# Changing a minibinder against HybE

The target was HybE, a [NiFe]-hydrogenase assembly chaperone from Acidithiobacillus.

Target sequence: MLNMGLDRGERPLLATQRLVDAFQRAAERQRGLPFFRSALAVEIVGFRPWQGCQAGALITPWFMNLIILPGPDMDWSAFPVGEQQRWHFPSGSYEFTGGYIGNLGPYQSCALLSPAPDFADQAAARAAAWSALDSLFTPADPDLERRLARPLSRRGFLGGKWTGDRRP

Starting binder sequence: QPYPVDDEERAALRASHAELIARIAAERGIEDPDEIEALYRATFAEFVELWIRFMDTLQRLLRDDDPAAARQ

Every structure and binding outcome I describe was predicted by computation, and none was measured.

## Tyrosine 3 to tryptophan, arginine 23 to lysine, phenylalanine 54 to glutamate, arginine 63 to alanine

The first design made these four changes to the starting binder, our template. The predicted outcome: a large loss of affinity. No reliable complex emerged. In the template, binder Phe54 had nestled against the target's Gln30, Phe35 and Trp62. I suspected the new charge in that aromatic patch, though it wasn't tested alone.

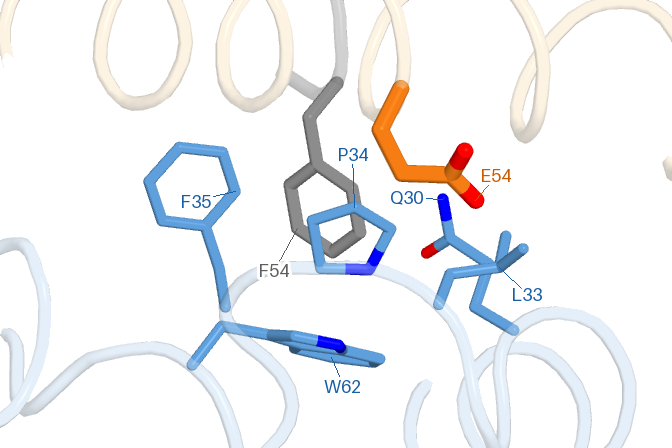
Phenylalanine 54 (gray) to glutamate (orange), overlaid on the template's pose, with target Gln30, Phe35 and Trp62 (blue). Each close-up shows one of several predicted models, with close polar atoms joined by dashes; some don't hold up in repeat predictions, and the text doesn't count them.

## Leucine 13 to phenylalanine

It seemed that leucine 13 to phenylalanine left predicted affinity far lower. The leucine, on the binder's first helix, had rested on target Pro115. Perhaps a rigid ring was too bulky there, but I had no dependable pose to check.

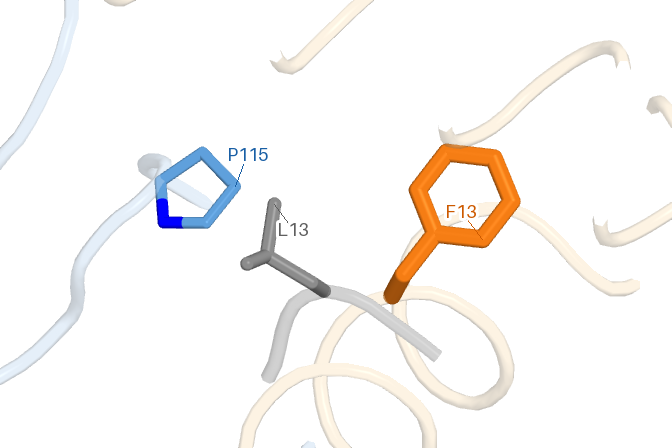
Leucine 13 to phenylalanine, overlaid on the template's pose, beside target Pro115.

## Tyrosine 3 to glutamine, serine 16 to tyrosine, arginine 63 to phenylalanine, alanine 70 to tryptophan

If I had to sum up the prediction for these changes, it'd be much worse. Binder Arg63 had made a backbone hydrogen bond with target Gly102, while the other three only grazed the target. Three new aromatic rings may have crowded the rim, though the binder's placement was too uncertain to tell.

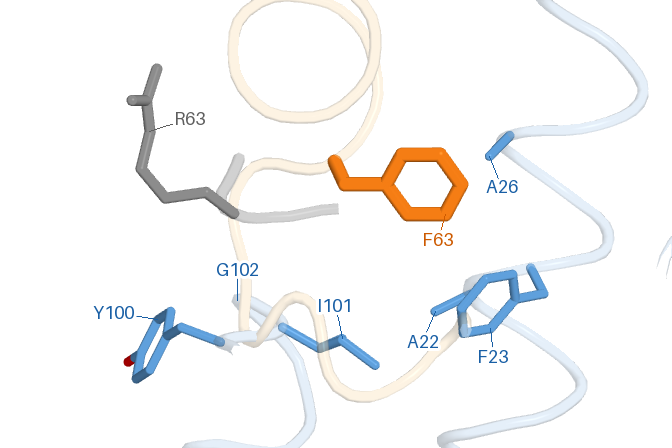
Arginine 63 to phenylalanine, overlaid on the template's pose, near target Tyr100, Ile101 and Gly102.

## Alanine 15 to methionine

In the model, alanine 15 to methionine rendered the binder far less sticky toward the target. This first-helix alanine had no lasting target contact, and the variant gave no trustworthy complex. The contacts didn't explain the loss.

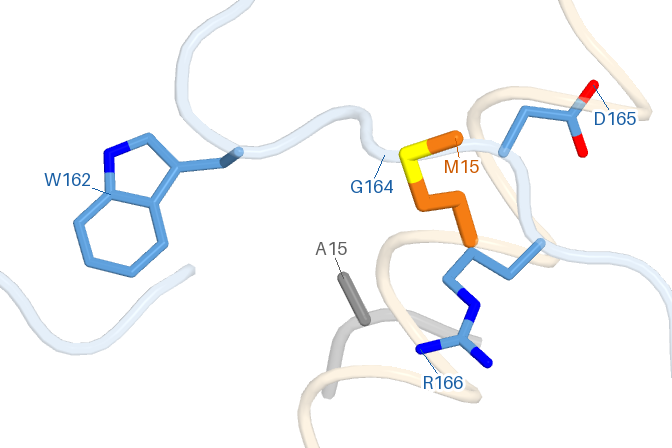
Alanine 15 to methionine, overlaid on the template's pose, with target Trp162, Asp165 and Arg166.

## Leucine 62 to histidine

In silico, affinity declined steeply from the template's with leucine 62 to histidine. Near the end of the binder's second helix, the leucine had sat among target Ala22, Phe23 and Ile101, its backbone hydrogen-bonded to Gly102. The variant found no convincing fit, plausibly because a polar ring suited that greasy patch poorly.

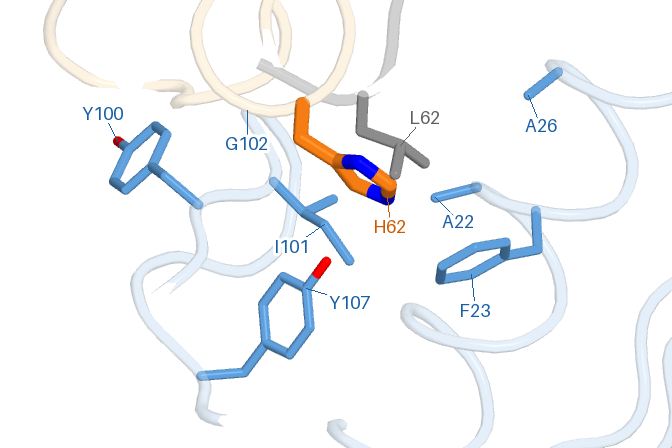
Leucine 62 to histidine, overlaid on the template's pose, among target Ala22, Phe23 and Ile101.

## Leucine 61 to glutamate

Next came leucine 61 to glutamate. The predicted outcome: a gain of affinity. This second-helix leucine had leaned on two polar target residues, Arg29 and Gln30. Glutamate still lay against Arg29 and added a hydrogen bond to Gln30. An acidic group probably matched those neighbors better, even though binder Leu50 lost touch with target Pro34. This design became the template.

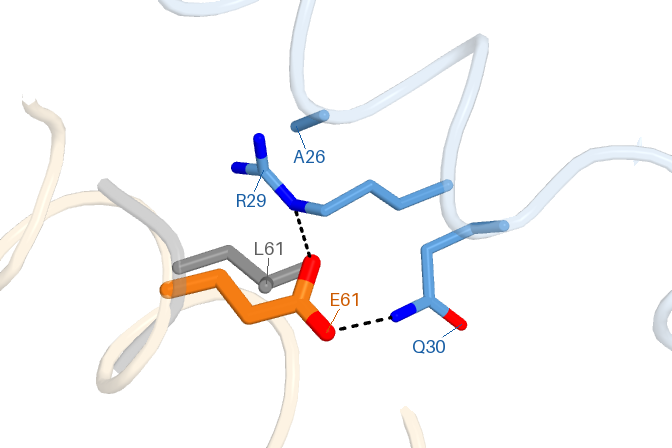
Leucine 61 to glutamate, with target Ala26, Arg29 and Gln30.

## Alanine 11 to glutamate, serine 16 to valine, leucine 20 to histidine, leucine 50 to lysine

Together, it appeared, these changes left predicted affinity higher. On the binder's first helix, Ser16 had only brushed target Arg37 and Pro115, whereas valine settled against Phe35 and Pro115. Binder His20 reached target Pro34, where leucine had held no steady contact. On the second helix, Lys50 kept leucine's contact with target Phe35 and added Leu33 and Pro34, presumably through its long hydrocarbon stem. Binder position 11 stayed unengaged.

Elsewhere, binder Phe54 picked up target Leu33, and binder Arg23 came near the like charge of target Arg37. Broader nonpolar packing was my likeliest explanation, but I couldn't credit any single change. All four joined Glu61 in the new template.

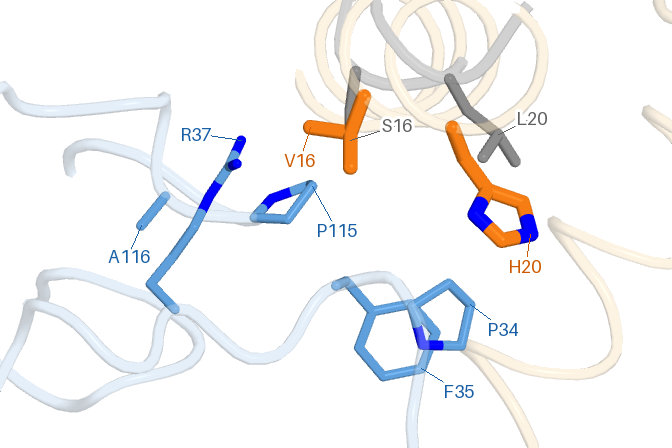
Serine 16 to valine and leucine 20 to histidine, with target Pro34, Phe35 and Pro115.

## Leucine 13 to valine, phenylalanine 54 to valine, aspartate 65 to glutamate, proline 67 to tyrosine

In two words, the prediction here was far worse. No clear pose emerged. The smaller valines may have left gaps against target Pro115 and the Phe35 and Trp62 patch. The other changes risked binder Asp65's salt bridge to target Arg25, and binder Pro67's fit against target Arg25 and Asn103.

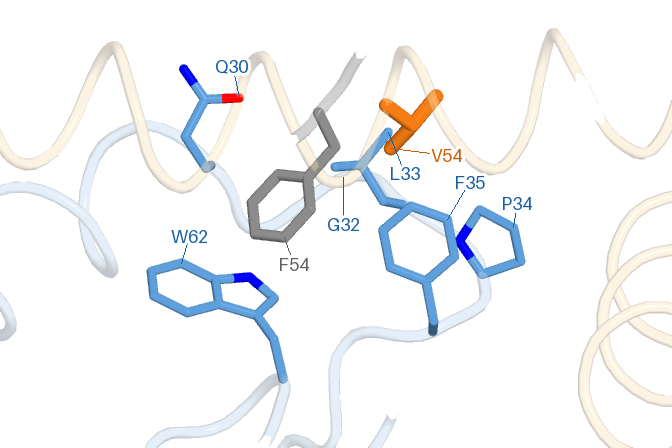
Phenylalanine 54 to valine, overlaid on the template's pose, with target Leu33, Phe35 and Trp62.

## Glutamate 19 to proline, arginine 23 to proline, phenylalanine 54 to tryptophan, arginine 63 to glutamate

These changes made the modelled binder much less sticky, and it couldn't be placed reliably. Binder Glu19 had formed a salt bridge with target Arg37, which proline could not supply. Two prolines may also have broken the first helix, and tryptophan may have overfilled the space at 54. Binder Arg63 had bonded to target Tyr100 and Gly102 through its backbone, so that change was harder to judge.

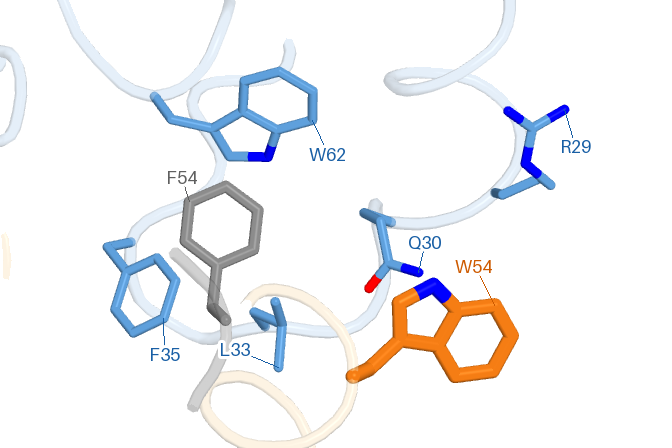
Phenylalanine 54 to tryptophan, overlaid on the template's pose, with target Gln30, Phe35 and Trp62.

## Tyrosine 3 to asparagine, glutamate 8 to aspartate, valine 16 to tryptophan, leucine 58 to methionine

This design's computed affinity fell far below the template's. Binder Trp16 kept valine's partners and added target Arg37, but much else slipped. Binder Met58 held target Trp62 without leucine's contact with Phe63. Binder positions 6 and 8 lost their salt bridges to target Arg154, Glu9 its hydrogen bond to target Ser114, and His20 its contact with target Pro34. The bulky tryptophan might have displaced the first helix, though that was only my inference.

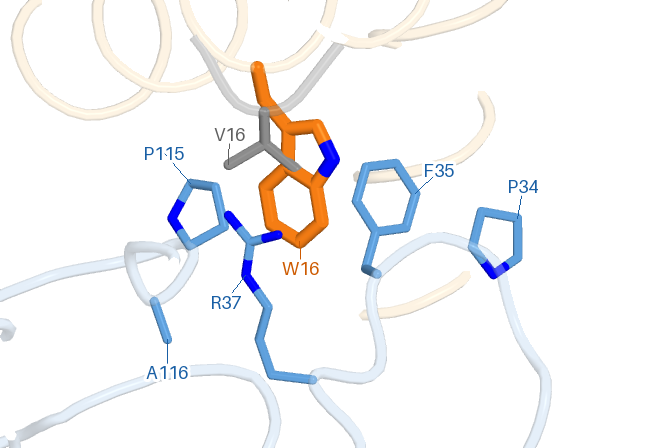
Valine 16 to tryptophan, with target Phe35, Arg37 and Pro115.

## Alanine 15 to isoleucine, glutamate 19 to aspartate, leucine 62 to lysine, aspartate 65 to asparagine

For these four changes, the predicted outcome was a large loss of affinity, with no credible complex. Lysine brought a charge to where binder Leu62 had met target Phe23 and Ile101, while asparagine removed the charge that had paired with target Arg25. Either could have hurt, as could the two first-helix changes.

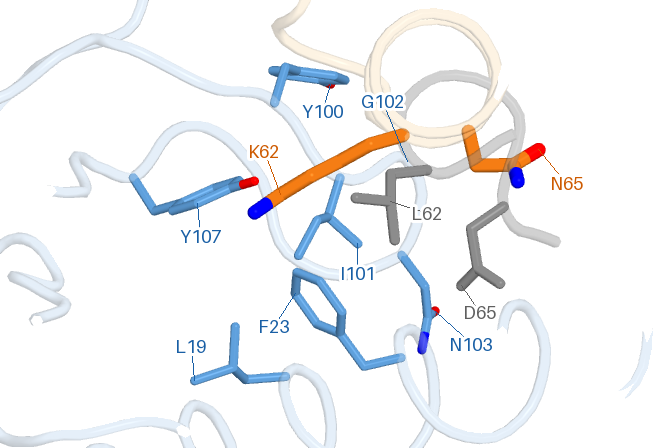
Leucine 62 to lysine and aspartate 65 to asparagine, overlaid on the template's pose, with target Phe23, Ile101 and Asn103.

## Glutamate 11 to glutamine

It seemed that glutamate 11 to glutamine left predicted affinity about where it was. Neither side chain held a steady target contact, suggesting that this first-helix charge mattered little. The template kept Glu11.

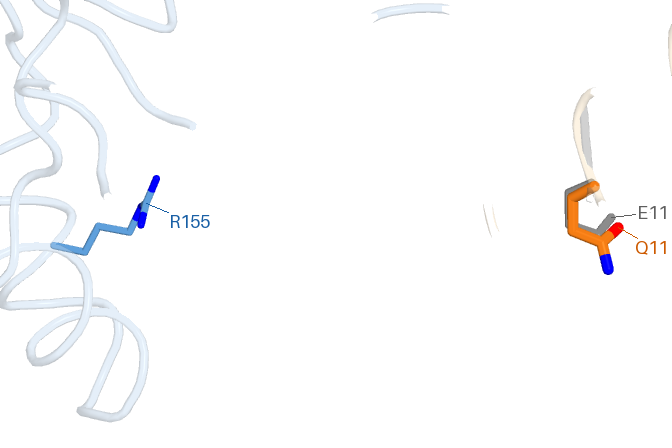
Glutamate 11 to glutamine, with target Arg155.

## Tyrosine 3 to phenylalanine, phenylalanine 54 to leucine, glutamine 59 to arginine, arginine 63 to asparagine

My short summary of this prediction: much worse. The pose was unresolved. Binder Tyr3 and Gln59 had only skimmed target Ser114 and Val81, respectively, and Arg63 had used its backbone. That made me suspect position 54, where leucine kept the greasiness but lacked the ring, although the change wasn't isolated.

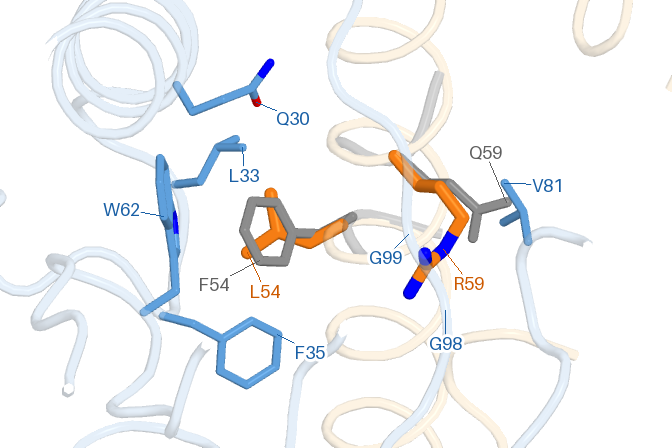
Phenylalanine 54 to leucine and glutamine 59 to arginine, with target Phe35, Trp62 and Val81.

## Phenylalanine 54 to tyrosine

As modelled, phenylalanine 54 to tyrosine rendered the binder far less sticky. The original ring had fitted among target Gln30, Leu33, Phe35 and Trp62, and with one added hydroxyl there was no dependable pose. I inferred that the site lacked either room or a hydrogen-bond partner for it.

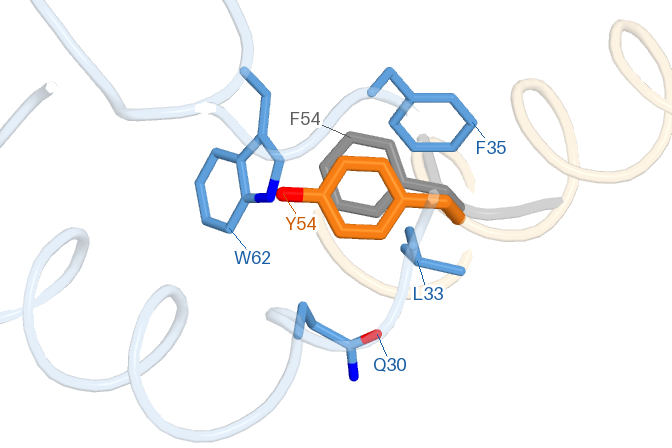
Phenylalanine 54 to tyrosine, overlaid on the template's pose, among target Gln30, Leu33, Phe35 and Trp62.

## Glutamate 61 to asparagine

In silico, glutamate 61 to asparagine lowered affinity sharply relative to the template. In this template, binder Glu61 had both a salt bridge to target Arg29 and a hydrogen bond to Gln30. The shorter, neutral asparagine kept the hydrogen bond but lost the bridge, so the charge probably mattered. Farther away, binder Val16 let go of target Phe35, and binder Phe47 and Lys50 of target Pro34. A new hydrogen bond from binder Glu8 to target Arg154's backbone apparently didn't compensate.

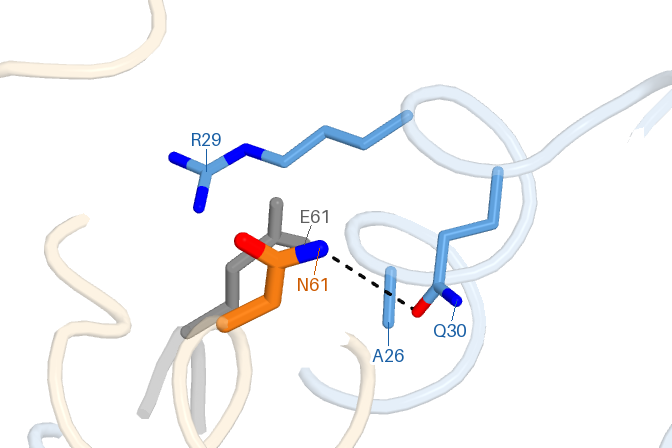
Glutamate 61 to asparagine, with target Ala26, Arg29 and Gln30.

## Phenylalanine 47 to arginine, phenylalanine 54 to tyrosine, leucine 58 to valine, aspartate 65 to tyrosine

The predicted outcome for this set: a large loss of affinity. No reliable complex formed in the model. Tyrosine at 54 had already done that alone. The other changes threatened binder Phe47's packing with target Pro34 and Phe35, Leu58's with target Trp62 and Phe63, and Asp65's bridge to target Arg25, but I couldn't separate their costs.

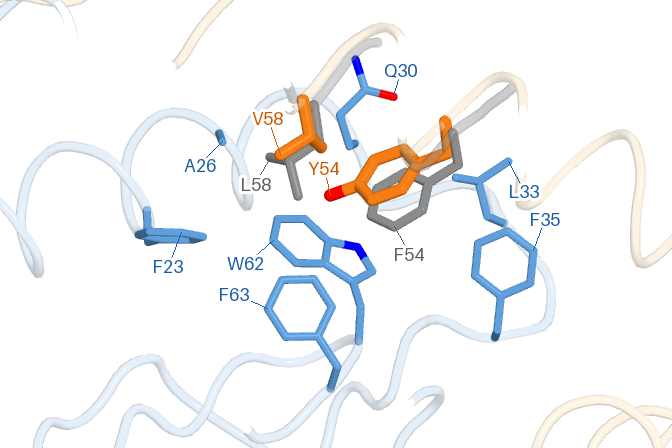
Phenylalanine 54 to tyrosine and leucine 58 to valine, overlaid on the template's pose, with target Phe35, Trp62 and Phe63.

## Glutamate 8 to aspartate

Glutamate 8 to aspartate appeared to leave predicted affinity about level. Early in the binder's first helix, glutamate had made a salt bridge to target Arg154 and contacted Arg155, while the shorter aspartate held neither. Those contacts therefore seemed dispensable, and this change alone was unlikely to explain the earlier loss in the design carrying Trp16. The template kept Glu8.

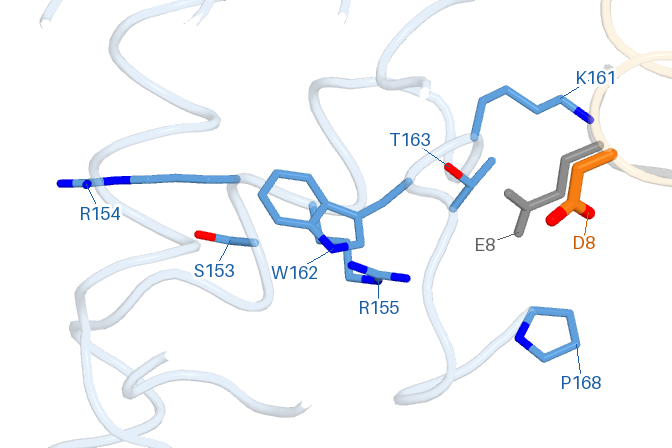
Glutamate 8 to aspartate, with target Ser153, Arg154 and Arg155.

## What the predictions favored

The best design was the seventh, predicted to bind far better than the start. It carried leucine 61 to glutamate, alanine 11 to glutamate, serine 16 to valine, leucine 20 to histidine and leucine 50 to lysine.

Final binder sequence: QPYPVDDEEREALRAVHAEHIARIAAERGIEDPDEIEALYRATFAEFVEKWIRFMDTLQRELRDDDPAAARQ

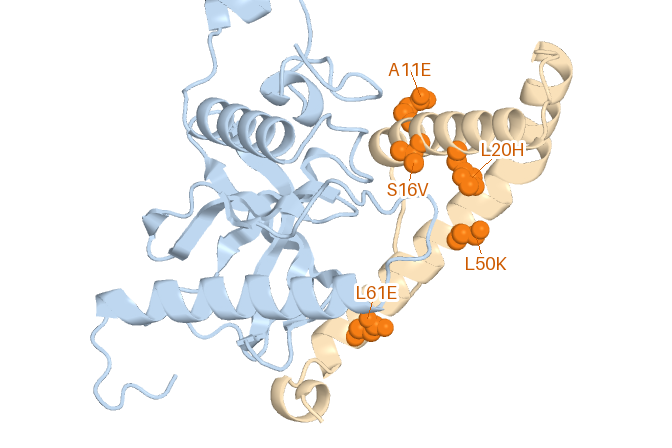
The final complex, with the target pale blue, the binder pale orange and the changed side chains as orange spheres.

So what did HybE want? The predictions favored a closely fitted nonpolar core. Binder Phe47, Trp51 and Phe54 gathered around target Phe35, binder Met55 and Leu58 covered target Phe63, and binder Leu62 met target Phe23 and Ile101. Single changes supported phenylalanine at 54 and leucine at 13 and 62. Binder Val16, His20 and Lys50, favored as part of a group, extended the packing around target Pro34 and Phe35.

At the polar rim, the predictions favored glutamate at 61, facing target Arg29 and Gln30. Binder Asp65 and Glu19 also paired with target arginines, though neither was tested alone, while positions 8 and 11 tolerated conservative changes.

What the predictions argued against in the binder was a hydroxyl on the ring at 54, a polar side chain at 62, a bulky ring at 13, a short neutral amide at 61 and, for reasons the contacts didn't reveal, methionine at 15.